# Mutating an antibody against a Pseudomonas cupin protein

The starting antibody covered a patch of strands and loops where small hydrophobic side chains lay among polar and charged ones. This surface belongs to an (S)-ureidoglycine aminohydrolase cupin domain-containing protein from Pseudomonas, of which the sequence below may be one domain. All structures and outcomes here were predicted by computer, and binding was never measured.

Target: MRKSAPNFAPRYTFTSPTPVGQPLGEPVALTRTAAHRPLADGNGVTGIWECTPGRFRRQVEQAEYSYIVSGEGRFTPDEGQAVEFRAGDALYFAAATQGTWDIRQTVRKTYLIFD

Starting antibody Fv: VH: DVQLQESGPSLVKPSQTLSLTCSVTGDSVTKHYWSWIRKFPGNRLEYMGYVNEDGSTNYNPSLKSRISITRDTSKNQYYLDLNSVTTEDTATYYCANGRRMYWGQGTLVTVSA VL: DIVLTQSPATLSVTPGNSVSLSCRASQSVDIYLHWYQQKSHESPRLLIKFAIVLVSGIPSRFSGSGSGTDFTLSINSVETEDFGMYFCQQRNIPPSTFGGGTKLEIK

Structure prediction before any mutation:
């Protein structure tokens, strides 16, 4: 994001927190989403995702670029090397990546999902 | 424009292997991931699996020992093999582009003695 | 597997009226919920992706909303071409699954 106006990022209204769909034990992570909207060209979506601590499985269906605003965790793909992440990290996921998320401190991330 | 076209037999006997071909035009089977989906009588849809861009596969666990999805990049085709079929495998079979979610026309396969 | 429950199973509507179709997931699927239309003798056509994104070429009377477990497809001022089957699909938790469908028919 280009910094040219301090008030460019308006206040967010998050959805109600919902337990992750495939938890792996306790604590059960809760997710919520804000500012979920189509990209201007209609070929993707952007938004803000927040996730409390927990381990869970999910698929990253489409290619995704995410920036970690706060928190930390690890993503372990079913095939390949685990990736540790924390605030300030950018993550890229290829389409159809399946794996295990391990959120250790509540994560807030911005996401861009392509096509 | 991307087009997908299923082809193969419309009748298969129990215990045989159901084999279908998806011919793709307007895109490359080496890009994105490519799926097989079937629709049973009564409108129930089942996602069978896909072959990924790198050639790896992911299958619905309900089918894992019977299903194989492969591709031939020189022909721009990908394939479904479903082994040991029963009458429960009677369905309309669709190939689909997993990323853009385009579907082929579908082909009805009946499994009957 | 994630169960997607679509309601109602059948929805009878007079053209010109507006309708809402429901898809409820047994577990959260985040934003990874897609809507299809299937008319007789046709393949499914994608209407809405990622719960809210209207696919290019789909009329603006279609819209989607929701996240997590509760999703809605809305059709403002139904036209005669809109009658047919509507399915939701989740792609967040493998294996991908579909709802049982809602049949939209003329009242």
């Amino acid at each position: 994001m280009r910094k040219s106006a301090p008030n460019f990022a308006p206040r967010y209204t998050f959805t109600s927190p919902t337990p992750v769909g495939q938890p792996l034990g306790e604590p059960v992570a809760l997710t919520r989403t804000a500012a979920h909207r189509p990209l201007a060209d209609g070929n993707g979506v952007t938004g803000i995702w927040e996730c409390t601590p927990g381990r869970f499985r999910r698929q990253v269906e489409q290619a995704e670029y995410s920036y970690i605003v706060s928190g930390e965790g690890r993503f372990t793909p079913d095939e390949g090397q685990a990736v540790e992440f924390r605030a300030g990290d950018a993550l890229y996921f290829a389409a159809a990546t399946q794996g295990t998320w391990d959120i250790r401190q509540t994560v807030r991330k911005t996401y861009l999902i392509f096509d | 424009d991307v087009q997908l076209q299923e082809s193969g037999p419309s009748l298969v006997k129990p215990s045989q292997t159901l084999s279908l071909t998806c011919s793709v035009t307007g895109d490359s089977v080496t890009k994105h991931y490519w799926s097989w989906i079937r629709k049973f009588p009564g409108n129930r849809l089942e996602y069978m699996g896909y072959v990924n861009e790198d050639g790896s596969t992911n299958y619905n666990p309900s089918l894992k020992s019977r299903i194989s999805i492969t591709r031939d990049t020189s022909k721009n085709q990908y394939y479904l093999d479903l082994n040991s079929v029963t009458t429960e495998d009677t369905a309309t079979y669709y190939c689909a582009n997993g990323r853009r979610m385009y579907w082929g026309q579908g082909t009805l396969v009946t499994v009957s003695a | 597997d994630i169960v997607l429950t679509q309601s109602p199973a059948t929805l009878s509507v007079t053209p010109g009226n507006s309708v809402s179709l429901s898809c409820r997931a047994s577990q959260s699927v985040d934003i990874y919920l897609h809507w299809y239309q299937q008319k007789s003798h046709e393949s499914p056509r994608l209407l809405i992706k990622f719960a809210i994104v209207l696919v290019s070429g789909i009329p603006s009377r279609f819209s989607g909303s929701g996240s997590g477990t509760d999703f809605t497809l809305s059709i403002n001022s139904v036209e005669t071409e809109d009658f047919g089957m509507y399915f939701c699909q989740q792609r967040n938790i493998p294996p991908s699954t579909f709802g049982g469908g809602t049949k939209l028919e003329i009242k």

H: and L: mark the antibody's heavy and light chains, each numbered sequentially, and residues without a prefix are the target's. Each candidate was compared with its parent, the best design up to that point.

At the outset, the light chain supplied most contacts. L:Phe50 lay against Val45, Gln62 and Ile113, while L:Arg91 and L:Lys49 formed salt bridges with Glu61 and Asp115.

## H:Arg99 to Asn and L:Asn92 to Gln

This pair ranked better and became the parent. Both CDR3 positions gave up hydrogen bonds involving the backbone, H:Arg99 with Gln62 and L:Asn92 with Gln59. The new asparagine only grazed Asp115, and the glutamine brushed Gln59 and Val60.

Elsewhere, H:Tyr50 lost its contacts, but H:Tyr33 gained a hydrogen bond to Glu61, L:Tyr32 reached Val60 and L:Phe50 reached Asp115. The benefit may have come from this resettling, and neither mutation could be credited alone.

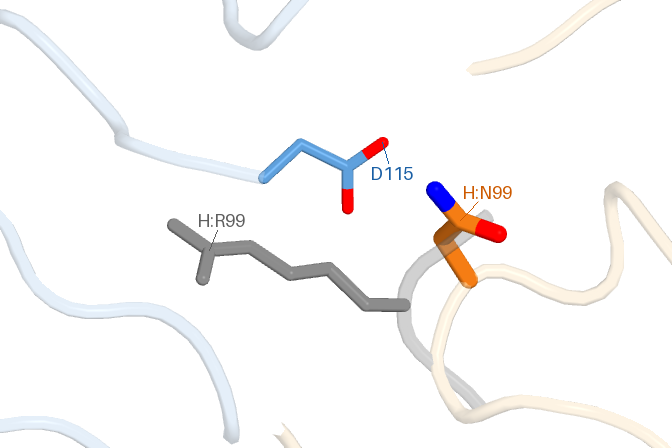
H:Arg99 to Asn near Asp115, with the old binder laid onto the new pose, the old side chain gray, the new one orange and target residues blue. Each close-up shows one of several predicted models, with close polar atoms joined by dashes; the text goes by what most predictions agree on, which may be fewer bonds.

## L:Pro94 to Leu

Leucine in CDR-L3 also ranked better and was carried forward. Like proline, it rested against Gln59, but it added a backbone hydrogen bond to that residue. Proline has no amide hydrogen and restricts the backbone, so replacing it plausibly allowed the bond. L:Asp30 also gained a hydrogen bond to Thr31.

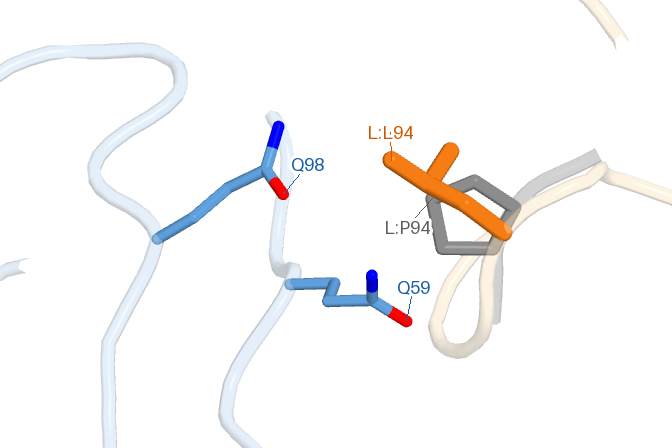
L:Pro94 to Leu, with Gln59 and Gln98.

## H:Glu53 to Tyr, H:Met101 to Phe and L:Ile93 to Val

Together these ranked worse, and the parent stayed. The aromatic rings replaced residues with no lasting target contact, yet H:Tyr53 only skimmed Ala94 and Ala95, and H:Phe101 skimmed Gln62 and Asp115. The shorter L:Val93 kept Gln22 but lost Gly21, and L:Phe50 left Asp115. The added bulk apparently offered little to offset those losses.

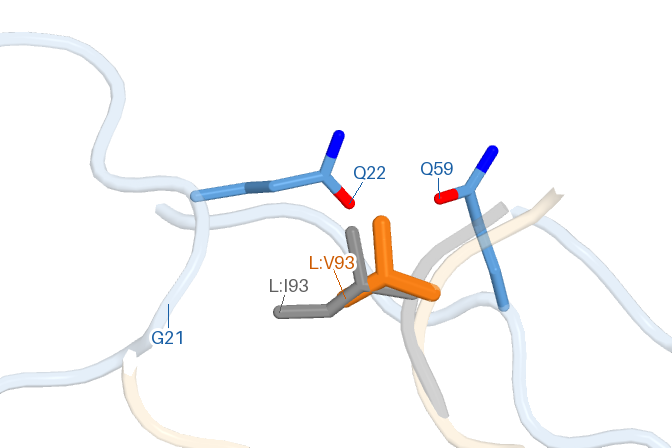
L:Ile93 to Val, with Gly21, Gln22 and Gln59.

## H:Glu53 to Tyr

Alone, the tyrosine ranked about level with the parent and was not kept. From CDR-H2 it made only glancing contact with Ala95, probably too little to matter. This suggested that the preceding setback involved the other mutations or their combination.

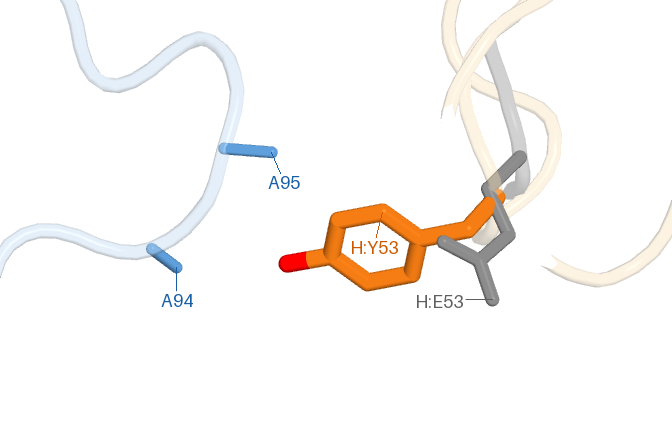
H:Glu53 to Tyr, with Ala94 and Ala95.

## L:Asp30 to Leu, L:Tyr32 to Arg and L:Val53 to Ser

This candidate ranked far worse and was discarded. In CDR-L1, leucine could not reproduce the hydrogen bonds from L:Asp30 to Thr31 and Trp49. L:Arg32 preserved the tyrosine's contacts with Val60 and Ile113, adding a hydrogen bond to Gln62 and a salt bridge with Glu64, but it brought positive charge close to Arg58. L:Ser53 still met Pro38.

L:Leu94 also lost its backbone bond to Gln59. Lost hydrogen bonds and charge repulsion may have outweighed the new salt bridge.

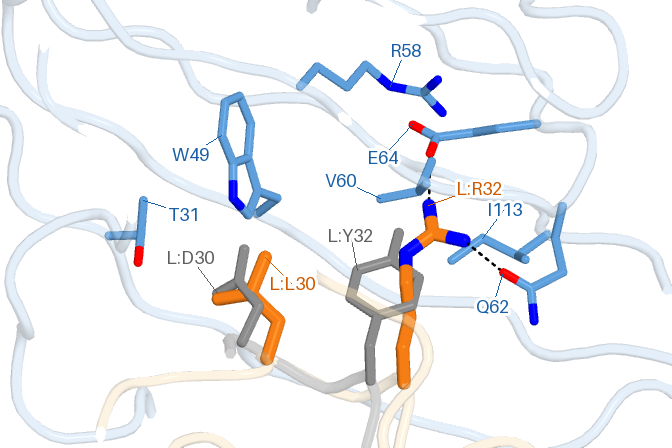
L:Tyr32 to Arg and L:Asp30 to Leu, with Thr31, Trp49, Arg58, Val60, Gln62, Glu64 and Ile113.

## H:Gly98 to Ser

The ranking was essentially unchanged, so the parent remained. Neither glycine nor serine engaged the target consistently from this CDR-H3 position, which seemed to tolerate a small side chain.

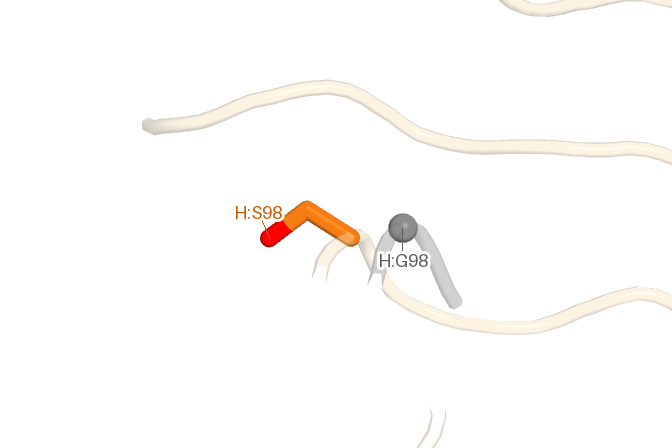
H:Gly98 to Ser, with no target residue near enough to draw.

## H:Ser56 to Lys, H:Gly98 to Ser and L:Ile93 to Val

The combination ranked better, and all three mutations entered the new parent. Where H:Ser56 in CDR-H2 had no regular partner, the long, positive lysine formed a salt bridge with Glu79. H:Ser98 still made no contact, and L:Val93 this time kept Gly21 and lost Gln22.

L:Ile2 also settled against Gly21, L:Ser28 made a backbone-to-backbone hydrogen bond with Pro19, and H:Tyr33 traded its Glu61 bond for contact with Ala96. The salt bridge was an attractive explanation, but the lysine was never tested alone.

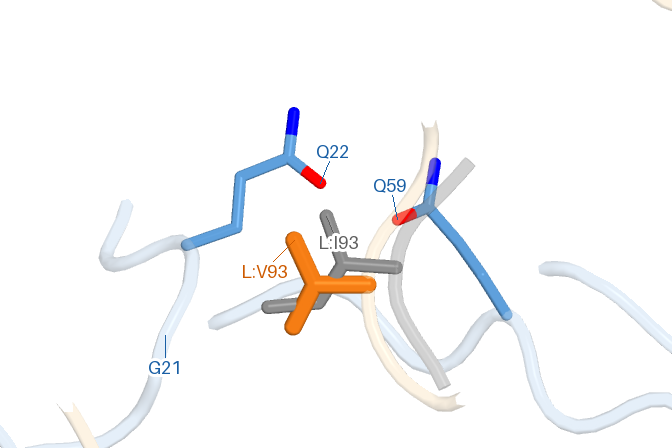
L:Ile93 to Val, with Gly21, Gln22 and Gln59.

## L:Phe50 to Tyr and L:Arg91 to Phe

These mutations ranked worse and were dropped. L:Tyr50 in CDR-L2 kept the backbone bond to His36, exchanged Gln62 for Ile113 and added a hydrogen bond to Asp115. L:Phe91 lay against Gln62 but could not replace arginine's salt bridge with Glu61. Losing that charge pair was a plausible cost, though the tyrosine may have contributed.

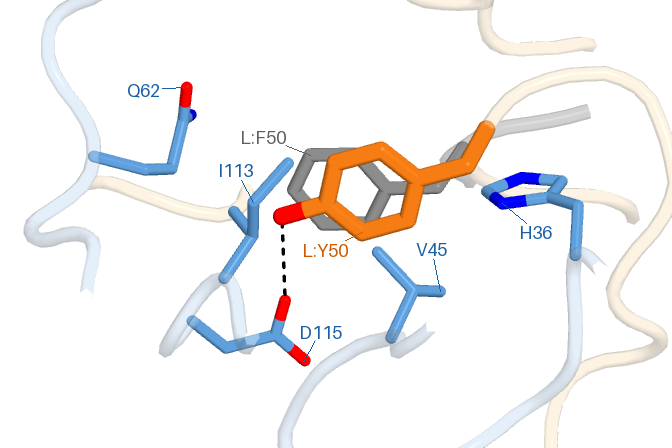
L:Phe50 to Tyr, with His36, Val45, Gln62, Ile113 and Asp115.

## L:Arg91 to Lys

With lysine, the candidate ranked about the same, and arginine was retained. The salt bridge with Glu61 survived, suggesting that positive charge mattered more at this CDR-L3 position than the shape of the group carrying it.

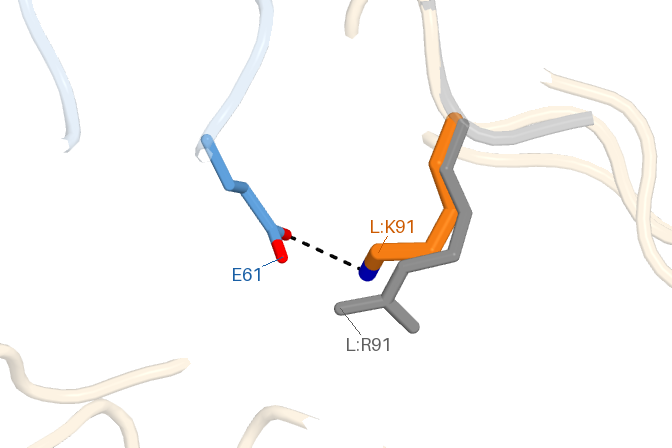
L:Arg91 to Lys, with Glu61.

## L:Val53 to Ala

Trimming this CDR-L2 side chain ranked worse, leaving the parent in place. Alanine still touched Pro38, but with less hydrophobic surface to offer. Farther away, L:Ser28 lost its bonds to Pro19 and Thr31, and L:Ile2 left Gly21. Valine may have helped seat the light chain in a way that new contacts with Tyr111, Ile113 and Asp115 could not replace.

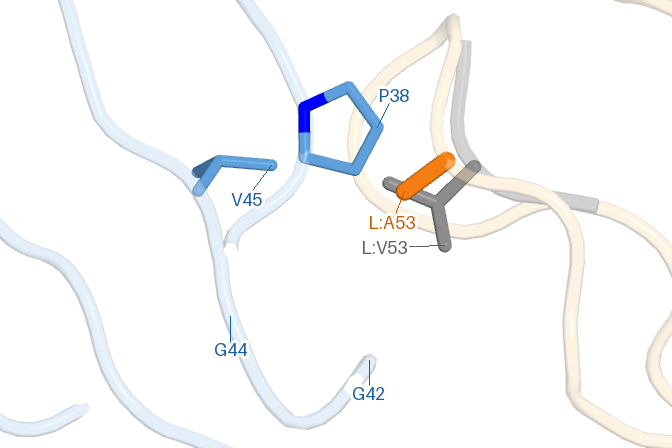
L:Val53 to Ala, with Pro38, Gly42, Gly44 and Val45.

## L:Ser28 to Thr, L:Phe50 to Tyr and L:Leu94 to Phe

The trio ranked far worse and was set aside. L:Thr28 leaned on Thr18 and Val20 but lacked serine's hydrogen bonds to Pro19 and Thr31. L:Phe94 lost leucine's backbone bond to Gln59 and only brushed that residue and Glu61. L:Tyr50 again bonded to Asp115, while L:Asp30 lost its bond to Trp49. Larger side chains may have disturbed closely fitted loops, though the blame could not be divided.

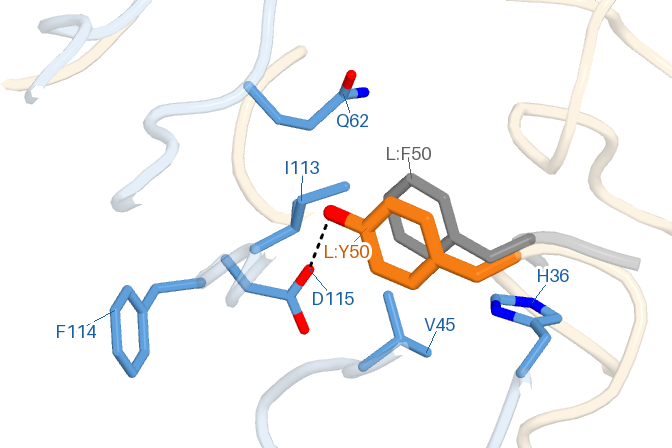
L:Phe50 to Tyr, with His36, Val45, Gln62, Ile113, Phe114 and Asp115.

## L:Ala51 to Ile

Isoleucine ranked worse and was not adopted. Neither residue made sustained target contact from this CDR-L2 position, so direct contacts did not explain the result. The branched side chain may have shifted neighbouring loops, since the links from L:Ser28 to Pro19, L:Ile2 to Gly21 and H:Tyr33 to Ala96 disappeared.

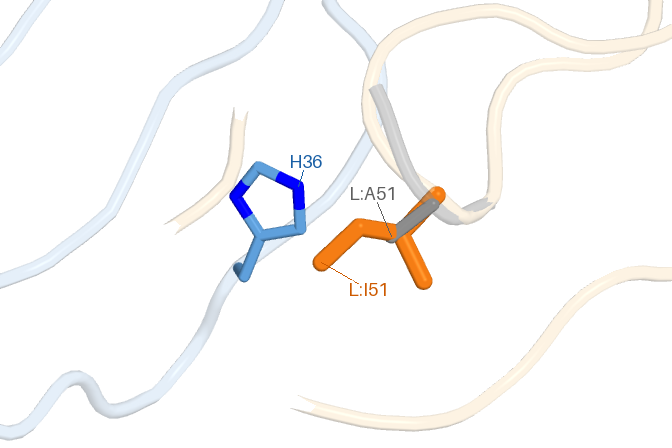
L:Ala51 to Ile, with His36.

## H:Glu53 to Tyr on the later parent

This time the tyrosine ranked worse, and glutamate stayed. The ring again hardly reached Ala94 and Ala95, while the same Pro19, Gly21 and Ala96 contacts were lost. Its own contacts did not explain the drop, but a mutation that was neutral on one parent evidently need not be neutral on another.

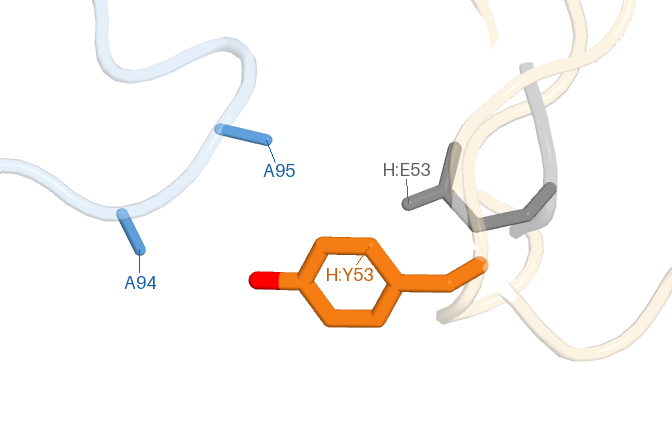
H:Glu53 to Tyr, with Ala94 and Ala95.

## L:Ile31 to His

This single CDR-L1 mutation ranked far worse and was rejected. Histidine preserved isoleucine's contact with His36 and added packing and a hydrogen bond with Thr33, while L:Ser28 lost its bond to Thr31. That exchange hardly accounted for so large a drop. A flat, polar ring may have suited the site less well than an aliphatic side chain.

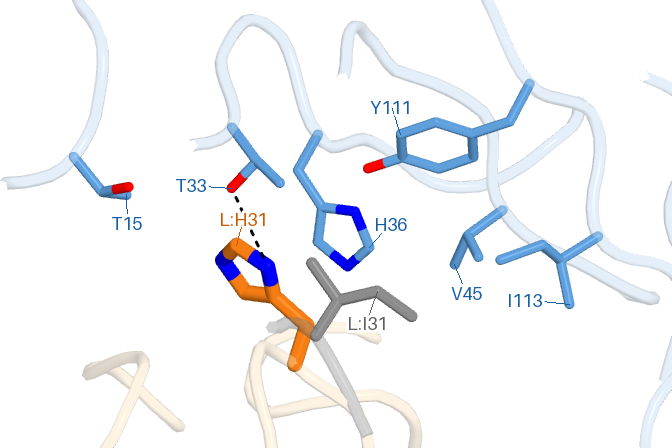
L:Ile31 to His, with Thr15, Thr33, His36, Val45, Tyr111 and Ile113.

## H:Lys56 to His and L:Phe50 to Tyr

The pair ranked worse, so the parent was kept. Histidine, shorter and mostly uncharged, lost the salt bridge with Glu79 and found no other partner. L:Tyr50 bonded to Asp115 once more, but L:Ser28 lost Thr18 and Pro19. The result was consistent with a useful role for the lysine, although the tyrosine could also have been responsible.

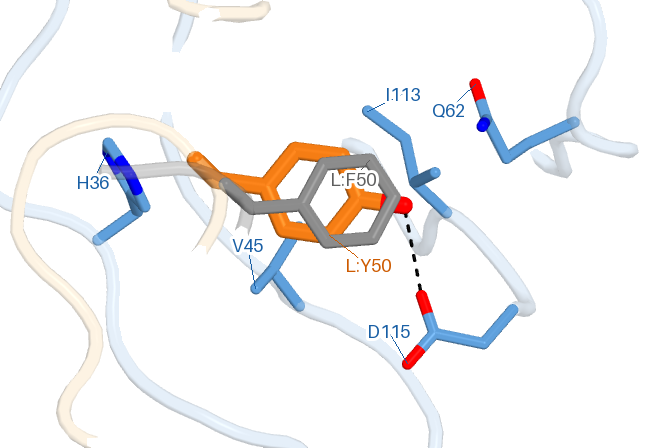
L:Phe50 to Tyr, with His36, Val45, Gln62, Ile113 and Asp115.

## The final design

The best design carried H:Ser56 to Lys, H:Gly98 to Ser, H:Arg99 to Asn, L:Asn92 to Gln, L:Ile93 to Val and L:Pro94 to Leu. It ranked far better than the start, and its interface was predicted with confidence.

Final antibody Fv: VH: DVQLQESGPSLVKPSQTLSLTCSVTGDSVTKHYWSWIRKFPGNRLEYMGYVNEDGKTNYNPSLKSRISITRDTSKNQYYLDLNSVTTEDTATYYCANSNRMYWGQGTLVTVSA VL: DIVLTQSPATLSVTPGNSVSLSCRASQSVDIYLHWYQQKSHESPRLLIKFAIVLVSGIPSRFSGSGSGTDFTLSINSVETEDFGMYFCQQRQVLPSTFGGGTKLEIK

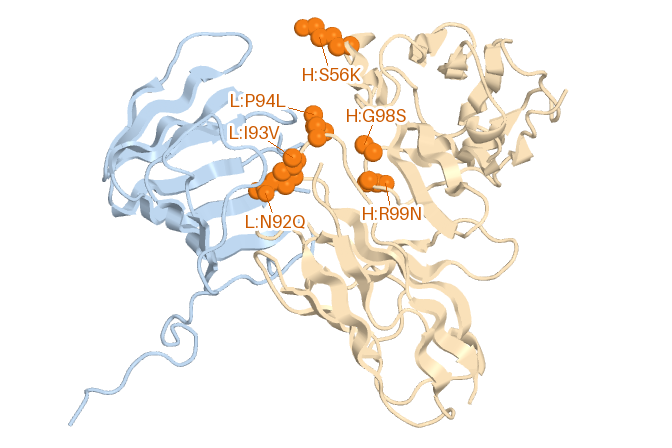
The final complex, with the target pale blue, the binder pale orange and side chains that differ from the start as orange spheres.

## What this target wants from a binder

The predictions favored an interface carried mainly by the light chain, with positive side chains facing the target's acids: arginine or lysine at L:91 for Glu61, and H:Lys56 for Glu79. L:Lys49, never varied, paired with Asp115.

They also favored hydrophobic side chains of suitable size, with L:Ile31 against His36, L:Val53 against Pro38 and L:Leu94 against Gln59, where its backbone could hydrogen-bond. The best design kept aromatic rings at L:Phe50, beside Val45, and L:Tyr32, beside Val60 and Ile113. Its small polar residues L:Ser28 and L:Asp30 bonded to Pro19, Thr31 and Trp49.

On their own, histidine at L:31, alanine at L:53 and isoleucine at L:51 were disfavored, and tyrosine at H:53 never helped. Evidence from combinations also argued, less firmly, against positive charge near Arg58, tyrosine at L:50, and larger side chains at L:28 and L:94. An added hydrogen bond or salt bridge was no guarantee of a better ranking when established contacts were lost with it.